The target is a bacterial deoxyuridine 5'-triphosphate nucleotidohydrolase.

Target sequence: MKLKVINKSKHPLPKYETDGSSGMDLRANLDEDLVLKPLDRVLVPTGLYFEFEKGYEAQVRARSGLALKKGLGLPNGIGTIDSDYRGELKVILINMSIDDVVIEDGDRIAQVVFMKIEIPDIVEVEEISDTERSDGGFGHTGL

Starting antibody Fv, numbered sequentially along each chain: VH: QVQLVQSGAEVKKPGASVKVSCKAFGYTFTDAVIHWVRQAPGQGLEWVGWIKPEFDLTNYAQKFQGRVTMTRDTSISTAYMELSRLRSDDTAVYYCARFDLETGLMDIWGQGTMVTVSS VL: DIQMTQSPSSVSASVGDRVTIACRASESKYGILNWYQQRPGKAPQLLIYAATNLLSGVPSRFSGSGSGTDFTLTINSLQPEDFATYYCQQDYGSSLTFGGGTKLEIK

The two are predicted to dock like this:
């Protein structure tokens, strides 16, 4: 798939660091450092605007080192980017620790991962078929 | 079902204190933050502060520093807001609201507690 | 501290109308902007979080837009249940700030 990016940030485009990397790091695009006290919440701009084809989504995920070392987390409410979204990519961060945390311009604050999605046709039925891994009900259907 | 249930209406004289309770149901009380928001009759919403019950960590709006104390009892899943040295302009409905750290939403509100301060 | 200026303070409209409510923060380009609806005698209810995201169960006639310091709530094709007071609210750092409210009345 092709990802088109408008980069209005002060920073280089994100890249996959290794051939095996599943995602790209997103950098904070800030005019000033942000000091987060415990439980502070901030909306951090990246200066990036994405365009990608239907049938895919982008997911914003925590960087494991960031969570472990700084206690920063991402609420689940803003983690999925649909293919029709054209606004600036922004990351909500919350300080889950009991210490102050500083976010500086250019800090790697999250990771974005692209995934192919399936949109199933939903068919309501009264019964579903059994499998060898059924809940031990070897062919039982309902009740 | 997730809900917050607040204590009943209070009538107080100037100079007294009031303590409003907010009991949580349907979620793990220590997993979220409780905000307190008040609304004087015919007026807008005013944030008072929050408590993180897990750590007994609080943050108060500057206007209420020195007069408000937020506490909790985790054994009964209840948050409290105490406002001291009451005056007539503290007459308001006081709401508690849950900020869910997992979703980032403040979508669950208590029913409100009317506090009337009159001489 | 951050101030939230909300306009208009009231608006009179008819069922089926399109209404736009504005909210301006004095500063804070890193704040999280939310919108609440409050019906008379009821607690506020979250409608929109992070400027543009509708809470589950909120009708699609509601929409939010804006970024930085300037935000807008739009209600398309007003319904009788939409007559209420609307508040913007900014969450920045450890503090919350509400706008002054916009009362939406039936004409």
């Amino acid at each position: 798939m092709k990802l088109k990016v408008i980069n209005k940030s002060k920073h280089p485009l994100p890249k996959y660091e290794t051939d095996g990397s599943s995602g790209m790091d997103l950098r904070a695009n800030l005019d000033e450092d942000l000091v987060l006290k415990p439980l502070d919440r901030v909306l951090v701009p990246t200066g990036l605007y994405f365009e990608f084809e239907k049938g895919y989504e982008a997911q914003v995920r925590a960087r494991s080192g960031l969570a472990l070392k700084k206690g920063l987390g991402l609420p689940n409410g803003i983690g999925t980017i649909d293919s029709d979204y054209r606004g600036e990519l922004k990351v909500i961060l919350i300080n889950m620790s009991i210490d102050d945390v500083v976010i500086e311009d250019g800090d790697r604050i999250a990771q974005v991962v692209f995934m192919k999605i399936e949109i199933p046709d939903i068919v309501e039925v009264e019964e579903i078929s059994d499998t060898e891994r059924s809940d031990g009900g070897f062919g039982h259907t309902g009740l | 079902q997730v809900q917050l249930v607040q204590s009943g209406a209070e009538v107080k004289k100037p100079g007294a204190s009031v303590k409003v309770s907010c009991k949580a149901f349907g979620y793990t009380f220590t997993d979220a933050v409780i905000h307190w928001v008040r609304q004087a009759p015919g007026q807008g919403l005013e944030w008072v502060g929050w408590i993180k019950p897990e750590f007994d960590l609080t943050n108060y709006a500057q206007k209420f520093q020195g007069r408000v104390t937020m506490t909790r009892d985790t054994s009964i899943s209840t948050a409290y807001m105490e406002l001291s040295r009451l005056r007539s302009d503290d007459t308001a409905v006081y709401y508690c609201a849950r900020f869910d750290l997992e979703t980032g939403l403040m979508d669950i509100w208590g029913q409100g507690t009317m506090v009337t301060v009159s001489s | 501290d951050i101030q939230m200026t909300q306009s208009p303070s009231s608006v009179s409209a008819s069922v089926g109308d399109r209404v736009t409510i504005a909210c301006r923060a004095s500063e804070s380009k890193y704040g999280i902007l939310n919108w609440y609806q409050q019906r008379p005698g009821k607690a506020p209810q979250l409608l929109i979080y992070a400027a543009t995201n509708l809470l589950s169960g909120v009708p699609s006639r509601f929409s939010g837009s804006g970024s930085g310091t300037d935000f807008t709530l739009t209600i398309n094709s007003l319904q009788p249940e939409d007559f209420a007071t609307y508040y913007c609210q900014q969450d920045y750092g450890s503090s919350l700030t509400f706008g002054g409210g916009t009362k939406l009345e039936i004409k």

All structures and binding outcomes here come from computation rather than measurement.

## Mutant 1: VH Glu102Tyr

Q: Estimate whether VH Glu102Tyr, in CDR-H3, improves, impairs, or maintains binding.

A: It likely impairs binding, by prediction, so the starting design remains the running best. VH Glu102 makes a backbone-to-backbone hydrogen bond with target Asn76, whereas the tyrosine cannot be placed reliably. A bulky ring may be hard to fit against this target loop, though that is only an inference.

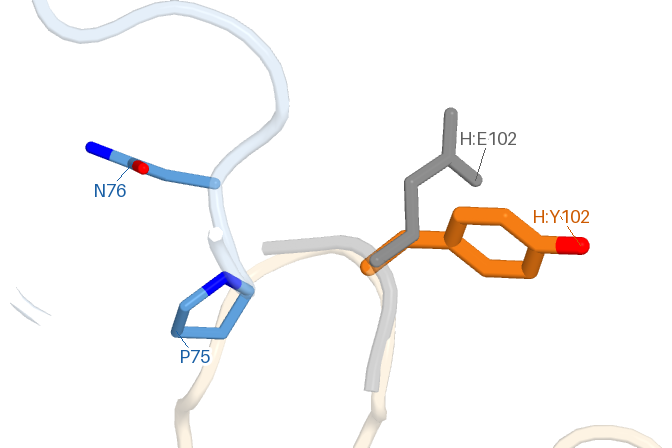
VH Glu102Tyr, with the old side chain in gray, the new one in orange, and target Pro75 and Asn76 in blue. These views use one predicted model apiece and draw its polar contacts as dashes; some don't hold up in repeat predictions, and the text doesn't count them.

## Mutant 2: VH Gly104Val/VL Leu96Glu

Q: Good or bad for binding: VH Gly104Val/VL Leu96Glu, in CDR-H3 and CDR-L3?

A: Bad, by a large predicted margin, and both replacements are dropped. VH Gly104 grazes target Pro75 and VL Leu96 grazes target Arg41, but the positions of the new residues are uncertain. Putting a charge in place of a nonpolar leucine could be costly, although the pair does not let us assign blame.

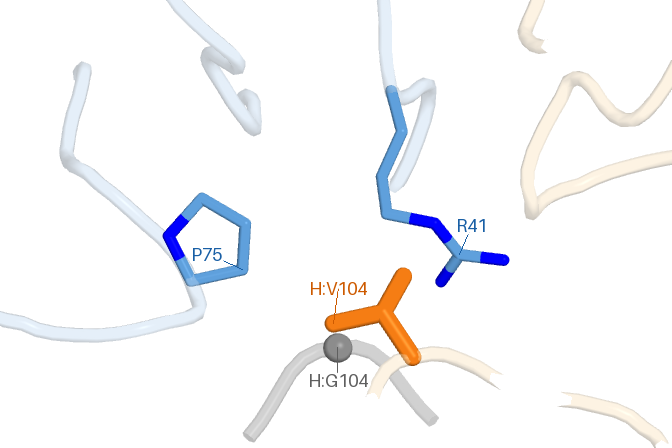
VH Gly104Val, shown with target Arg41 and Pro75.

## Mutant 3: VH Lys52Ser

Q: Say we put VH Lys52Ser into CDR-H2. Gain, loss, or no real change in binding?

A: A predicted gain, and this becomes the running best. The lysine lies against target Leu39, which the serine only brushes, and a backbone hydrogen bond from VH Thr103 to target Gly77 also disappears. Lost contacts do not explain a gain. Perhaps a small neutral residue avoids the cost of holding a long, charged chain beside a leucine.

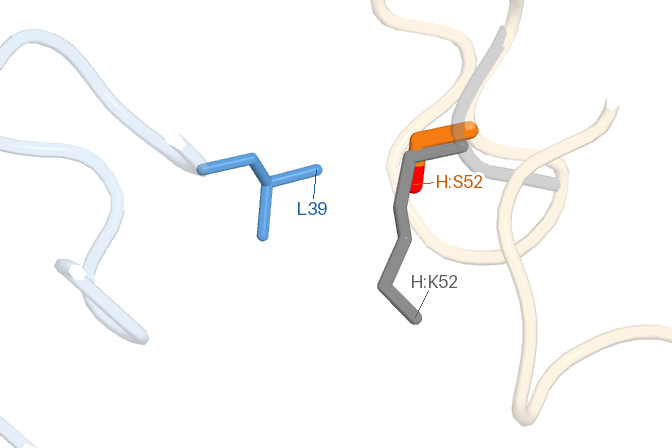
VH Lys52Ser beside target Leu39.

## Mutant 4: VL Gly93Leu

Q: Would the VL Gly93Leu mutant, altered in CDR-L3, bind less well than the running best?

A: No, it is predicted to bind better, and the replacement is carried forward. Leucine keeps the glycine's main-chain hydrogen bond with target Arg41 and adds packing against target Leu36, Asp40 and Val42. VH His35 also gains a hydrogen bond to that arginine. The side chain plausibly helps by covering strand surface that glycine leaves bare.

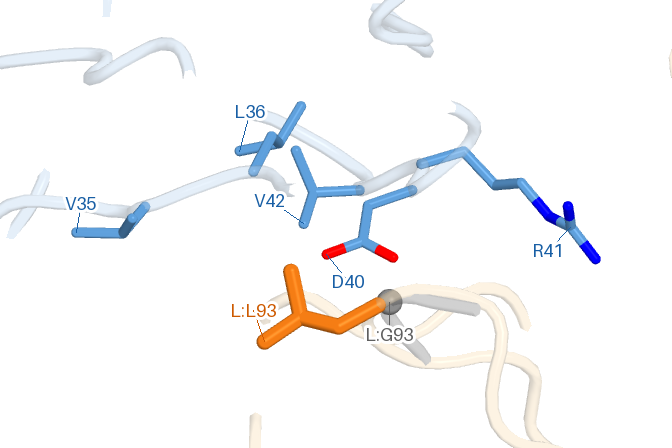
VL Gly93Leu among target Val35, Leu36, Asp40, Arg41 and Val42.

## Mutant 5: VL Gly31Ala/Asp91Thr

Q: Consider VL Gly31Ala/Asp91Thr, in CDR-L1 and CDR-L3. Does it raise, lower, or preserve binding?

A: It lowers predicted binding, and the pair is discarded. VL residue 31 just skims target Leu43 either way. Threonine still rests against target Arg41 but cannot make the aspartate's salt bridge. VH His35 loses its bond to that arginine too, and VL Leu93 loses its packing with target Leu36 and Val42. The missing charge pair is the natural suspect, but neither replacement is tested alone.

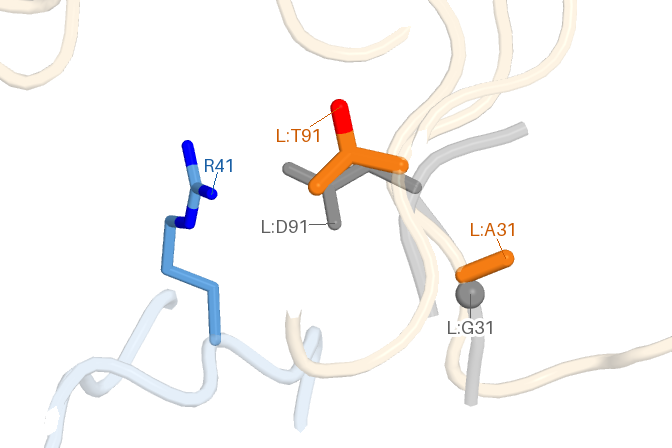
VL Gly31Ala/Asp91Thr, shown with target Arg41.

## Mutant 6: VH Glu102Ala

Q: Does VH Glu102Ala confer improved recognition of the target?

A: No; predicted recognition is essentially unaffected, and the glutamate stays. In the running best it makes only glancing contact with target Pro75, Asn76 and Gly77, while alanine forms a backbone hydrogen bond with target Asn76. The acidic side chain therefore seems dispensable, even though tyrosine is a poor substitute.

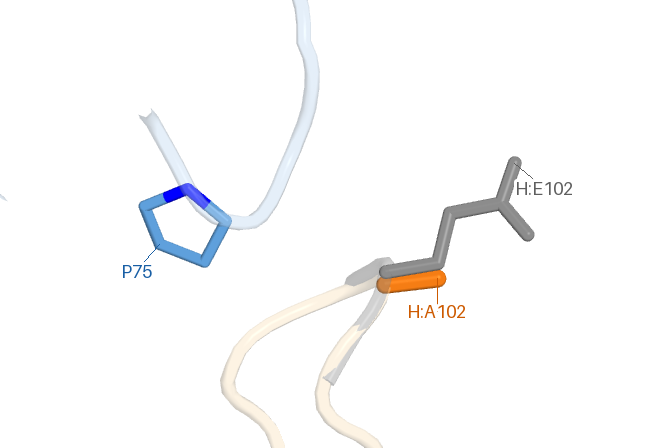
VH Glu102Ala near target Pro75.

## Mutant 7: VH Phe99Glu

Q: Estimate whether VH Phe99Glu, in CDR-H3, improves, impairs, or maintains binding.

A: It is predicted to impair binding severely, so phenylalanine stays. The ring lies against target Arg41, and the glutamate has no dependable modelled position. An acid near an arginine sounds attractive, but arginine also offers a flat face and a hydrocarbon stem, which may need a nonpolar neighbour here.

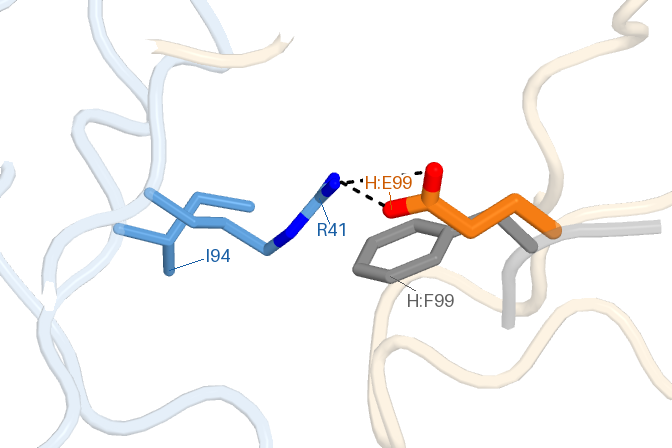
VH Phe99Glu with target Arg41 and Ile94.

## Mutant 8: VH Phe99Leu

Q: Good or bad for binding: VH Phe99Leu?

A: Neither good nor bad in the prediction, and the running best is unchanged. Leucine scarcely reaches target Arg41, on which the ring rests. That arginine loses its VH His35 hydrogen bond and VL Asp91 packing but gains a bond from VL Tyr49. Target Leu39 picks up contacts from VH Phe55 and VL Ser94, while VL Ile32 loses its packing with target Leu43. These shifts may balance out, and the contrast with glutamate suggests that nonpolar character matters more than aromaticity.

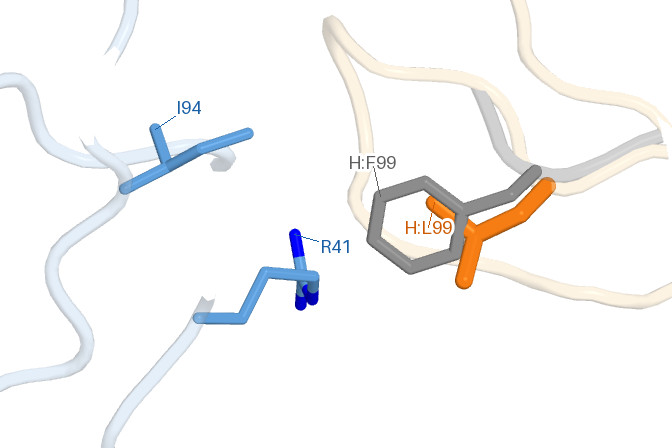
VH Phe99Leu with target Arg41 and Ile94.

## Mutant 9: VH Leu57Ile/VL Tyr30Val

Q: Say we introduce VH Leu57Ile/VL Tyr30Val, in CDR-H2 and CDR-L1. Gain, loss, or no real change?

A: A large predicted loss, and neither is kept. VH residue 57 hardly meets target Pro38 in either form. VL Tyr30 nestles against target Leu30, Leu34 and Pro45 and hydrogen-bonds to the backbones of target Asp31 and Leu43. Valine instead contacts target Val42, Leu43 and Pro45, with neither bond.

Packing also lapses between VH Leu101 and target Met96, VL Ile32 and target Ile92, and VL Leu93 and target Val42. Losing the tyrosine's reach and hydroxyl is the likelier cause, though it is not isolated.

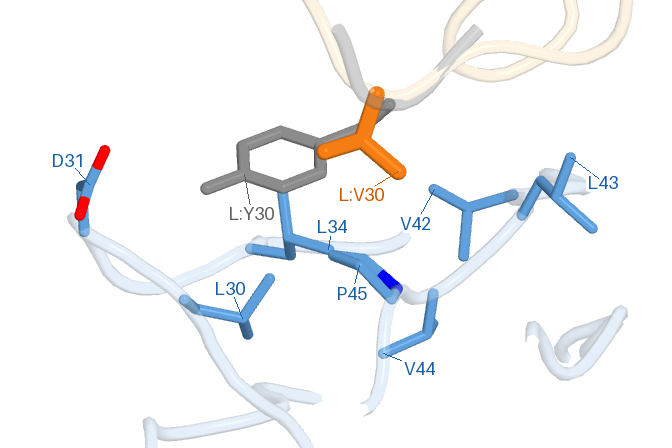
VL Tyr30Val among target Leu30, Asp31, Leu34, Val42, Leu43 and Pro45.

## Mutant 10: VH Ser52Phe

Q: Would the VH Ser52Phe mutant bind less well than the running best?

A: Yes, less well as modelled, so serine stays. Phenylalanine restores the packing with target Leu39 that serine lacks, and VH Gly104 gains a backbone bond with target Pro75. VL Ser94 trades its bond to target Asp40 for bonds to the backbones of target Leu39 and Asp40. However, VH His35 loses its bond to target Arg41, and VL Leu93 its packing with target Leu36. Since lysine also trails serine, bulk here may disturb how the rest of the interface sits.

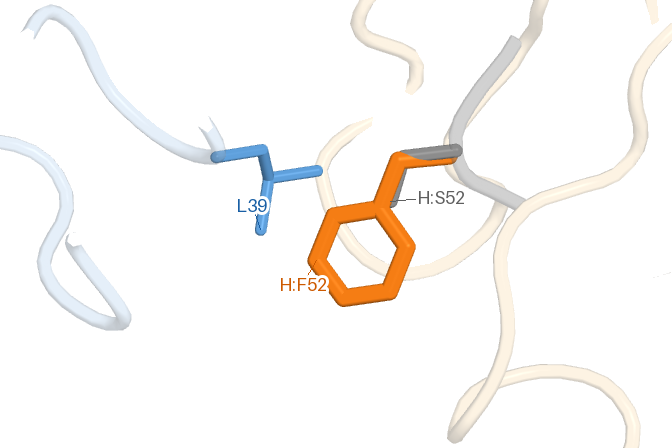
VH Ser52Phe beside target Leu39.

## Mutant 11: VL Gly31Ala/Leu93Lys

Q: Consider VL Gly31Ala/Leu93Lys. Does it raise, lower, or preserve binding?

A: It raises predicted binding, and both replacements join the running best. Lysine retains the leucine's packing with target Leu36, Asp40 and Val42 and its backbone bond with target Arg41, then adds a hydrogen bond to the backbone of target Val35. Its hydrocarbon stem seems to stand in for leucine while its amino group reaches farther. VL Ala31, like the glycine, only skims target Leu43. The contacts point to lysine, but the credit belongs to the pair.

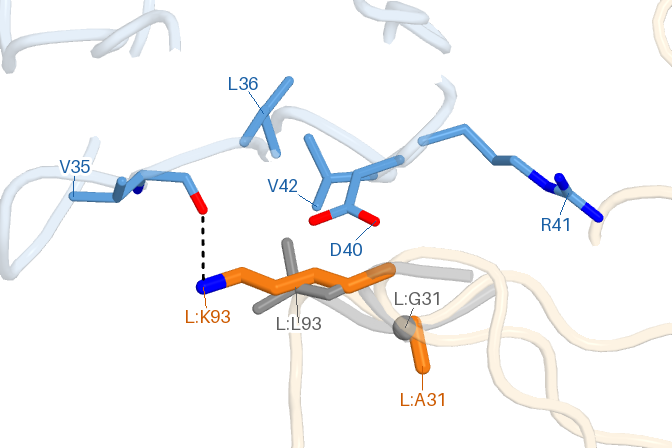
VL Gly31Ala/Leu93Lys with target Val35, Leu36, Asp40, Arg41 and Val42.

## Mutant 12: VL Tyr92Pro

Q: Does VL Tyr92Pro, in CDR-L3, confer improved recognition of the target?

A: No, predicted recognition worsens greatly, and tyrosine stays. It touches target Arg41 and Val42 only lightly, and proline makes no lasting contact. More telling, target Arg41 loses its hydrogen bonds with VH His35 and the backbone of VL Lys93. Proline restricts backbone geometry, so it may distort the loop that presents its neighbour.

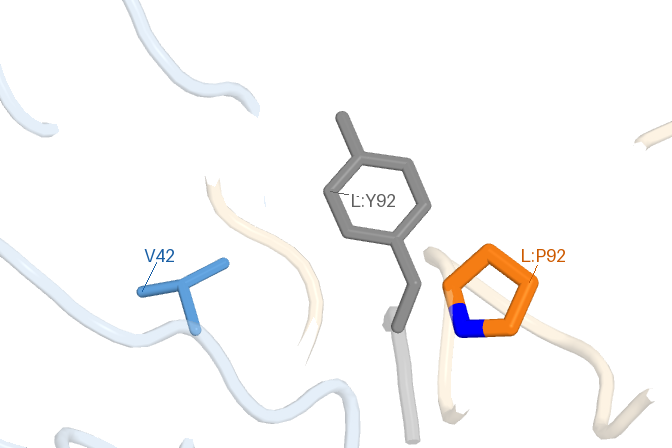
VL Tyr92Pro near target Val42.

## Mutant 13: VH His35Trp

Q: Estimate whether VH His35Trp, in CDR-H1, improves, impairs, or maintains binding.

A: It is expected to impair binding, and histidine is retained. Its hydrogen bond to target Arg41 gives way to a faint contact from tryptophan. CDR-H3 contacts change too: VH Thr103 and Gly104 gain backbone bonds with target Pro75, while VH Glu102 loses its bond with target Asn76 and VH Phe99 its packing with target Ile94. The larger ring probably cannot reproduce the histidine's geometry.

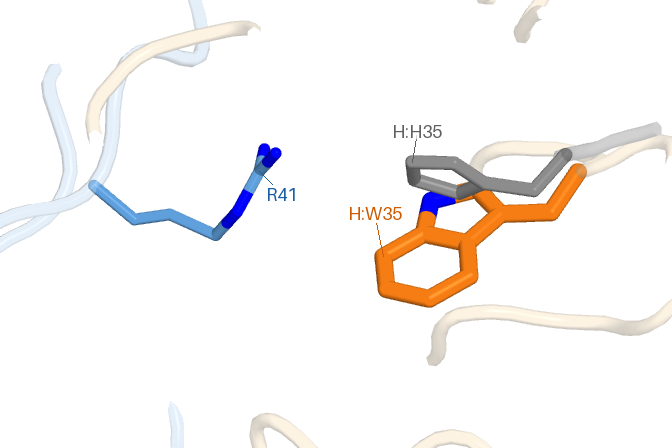
VH His35Trp beside target Arg41.

## Mutant 14: VH Phe55His/Gly104Leu

Q: Good or bad for binding: VH Phe55His/Gly104Leu, in CDR-H2 and CDR-H3?

A: Neither, as computed, and the pair is not adopted. Histidine gives up most of the phenylalanine's contact with target Ile98, while leucine packs against target Pro75, which glycine only grazes. Also lost are the VH His35 bond to target Arg41, VH Phe99 packing with target Ile94, and VL Ile32 packing with target Val42. Gains and losses may cancel. VH position 104 can apparently accept a side chain, so size alone is unlikely to explain mutant 2.

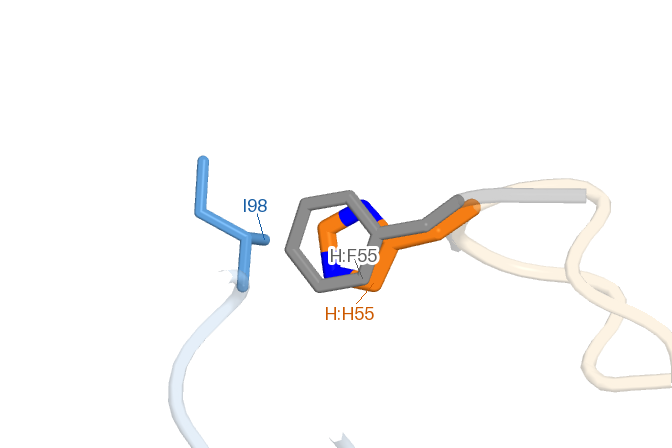
VH Phe55His beside target Ile98.

## The resulting design

The best design overall carries VH Lys52Ser and VL Gly31Ala/Gly93Lys. It is predicted to bind far better than the start, with a confidently modelled interface.

Final sequence: VH: QVQLVQSGAEVKKPGASVKVSCKAFGYTFTDAVIHWVRQAPGQGLEWVGWISPEFDLTNYAQKFQGRVTMTRDTSISTAYMELSRLRSDDTAVYYCARFDLETGLMDIWGQGTMVTVSS VL: DIQMTQSPSSVSASVGDRVTIACRASESKYAILNWYQQRPGKAPQLLIYAATNLLSGVPSRFSGSGSGTDFTLTINSLQPEDFATYYCQQDYKSSLTFGGGTKLEIK

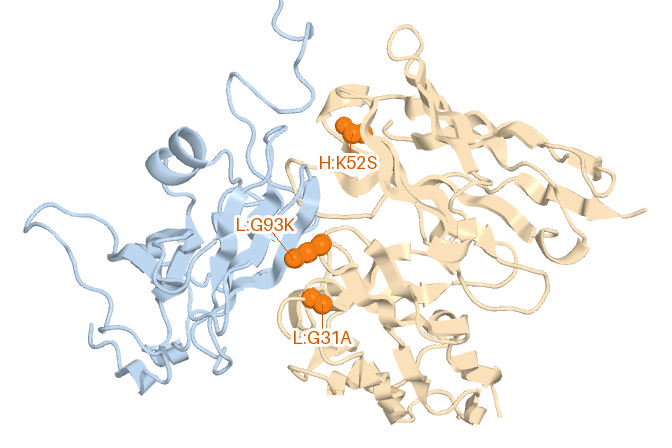
The whole final complex, with the target in pale blue, the binder in pale orange, and side chains that differ from the start as orange spheres.

The predictions favor a binder that surrounds target Arg41, with an acid at VL 91 for the salt bridge, a nonpolar phenylalanine or leucine at VH 99, histidine rather than tryptophan at VH 35, and a backbone hydrogen bond from VL 93. They favor a long side chain at VL 93 to cover target Leu36, Asp40 and Val42, with lysine alongside VL Ala31 doing best. They also favor tyrosine at VL 30, against target Leu30, Leu34 and Pro45. VL Lys29 pairing with target Asp31, and the packing of VL Ile32, VH Trp50 and VH Leu101, add to the modelled interface but are untested.

Extra contact is not always rewarded: beside target Leu39, the predictions prefer a small serine at VH 52 to lysine or phenylalanine. They also argue against glutamate at VH 99, tyrosine at VH 102 and proline at VL 92.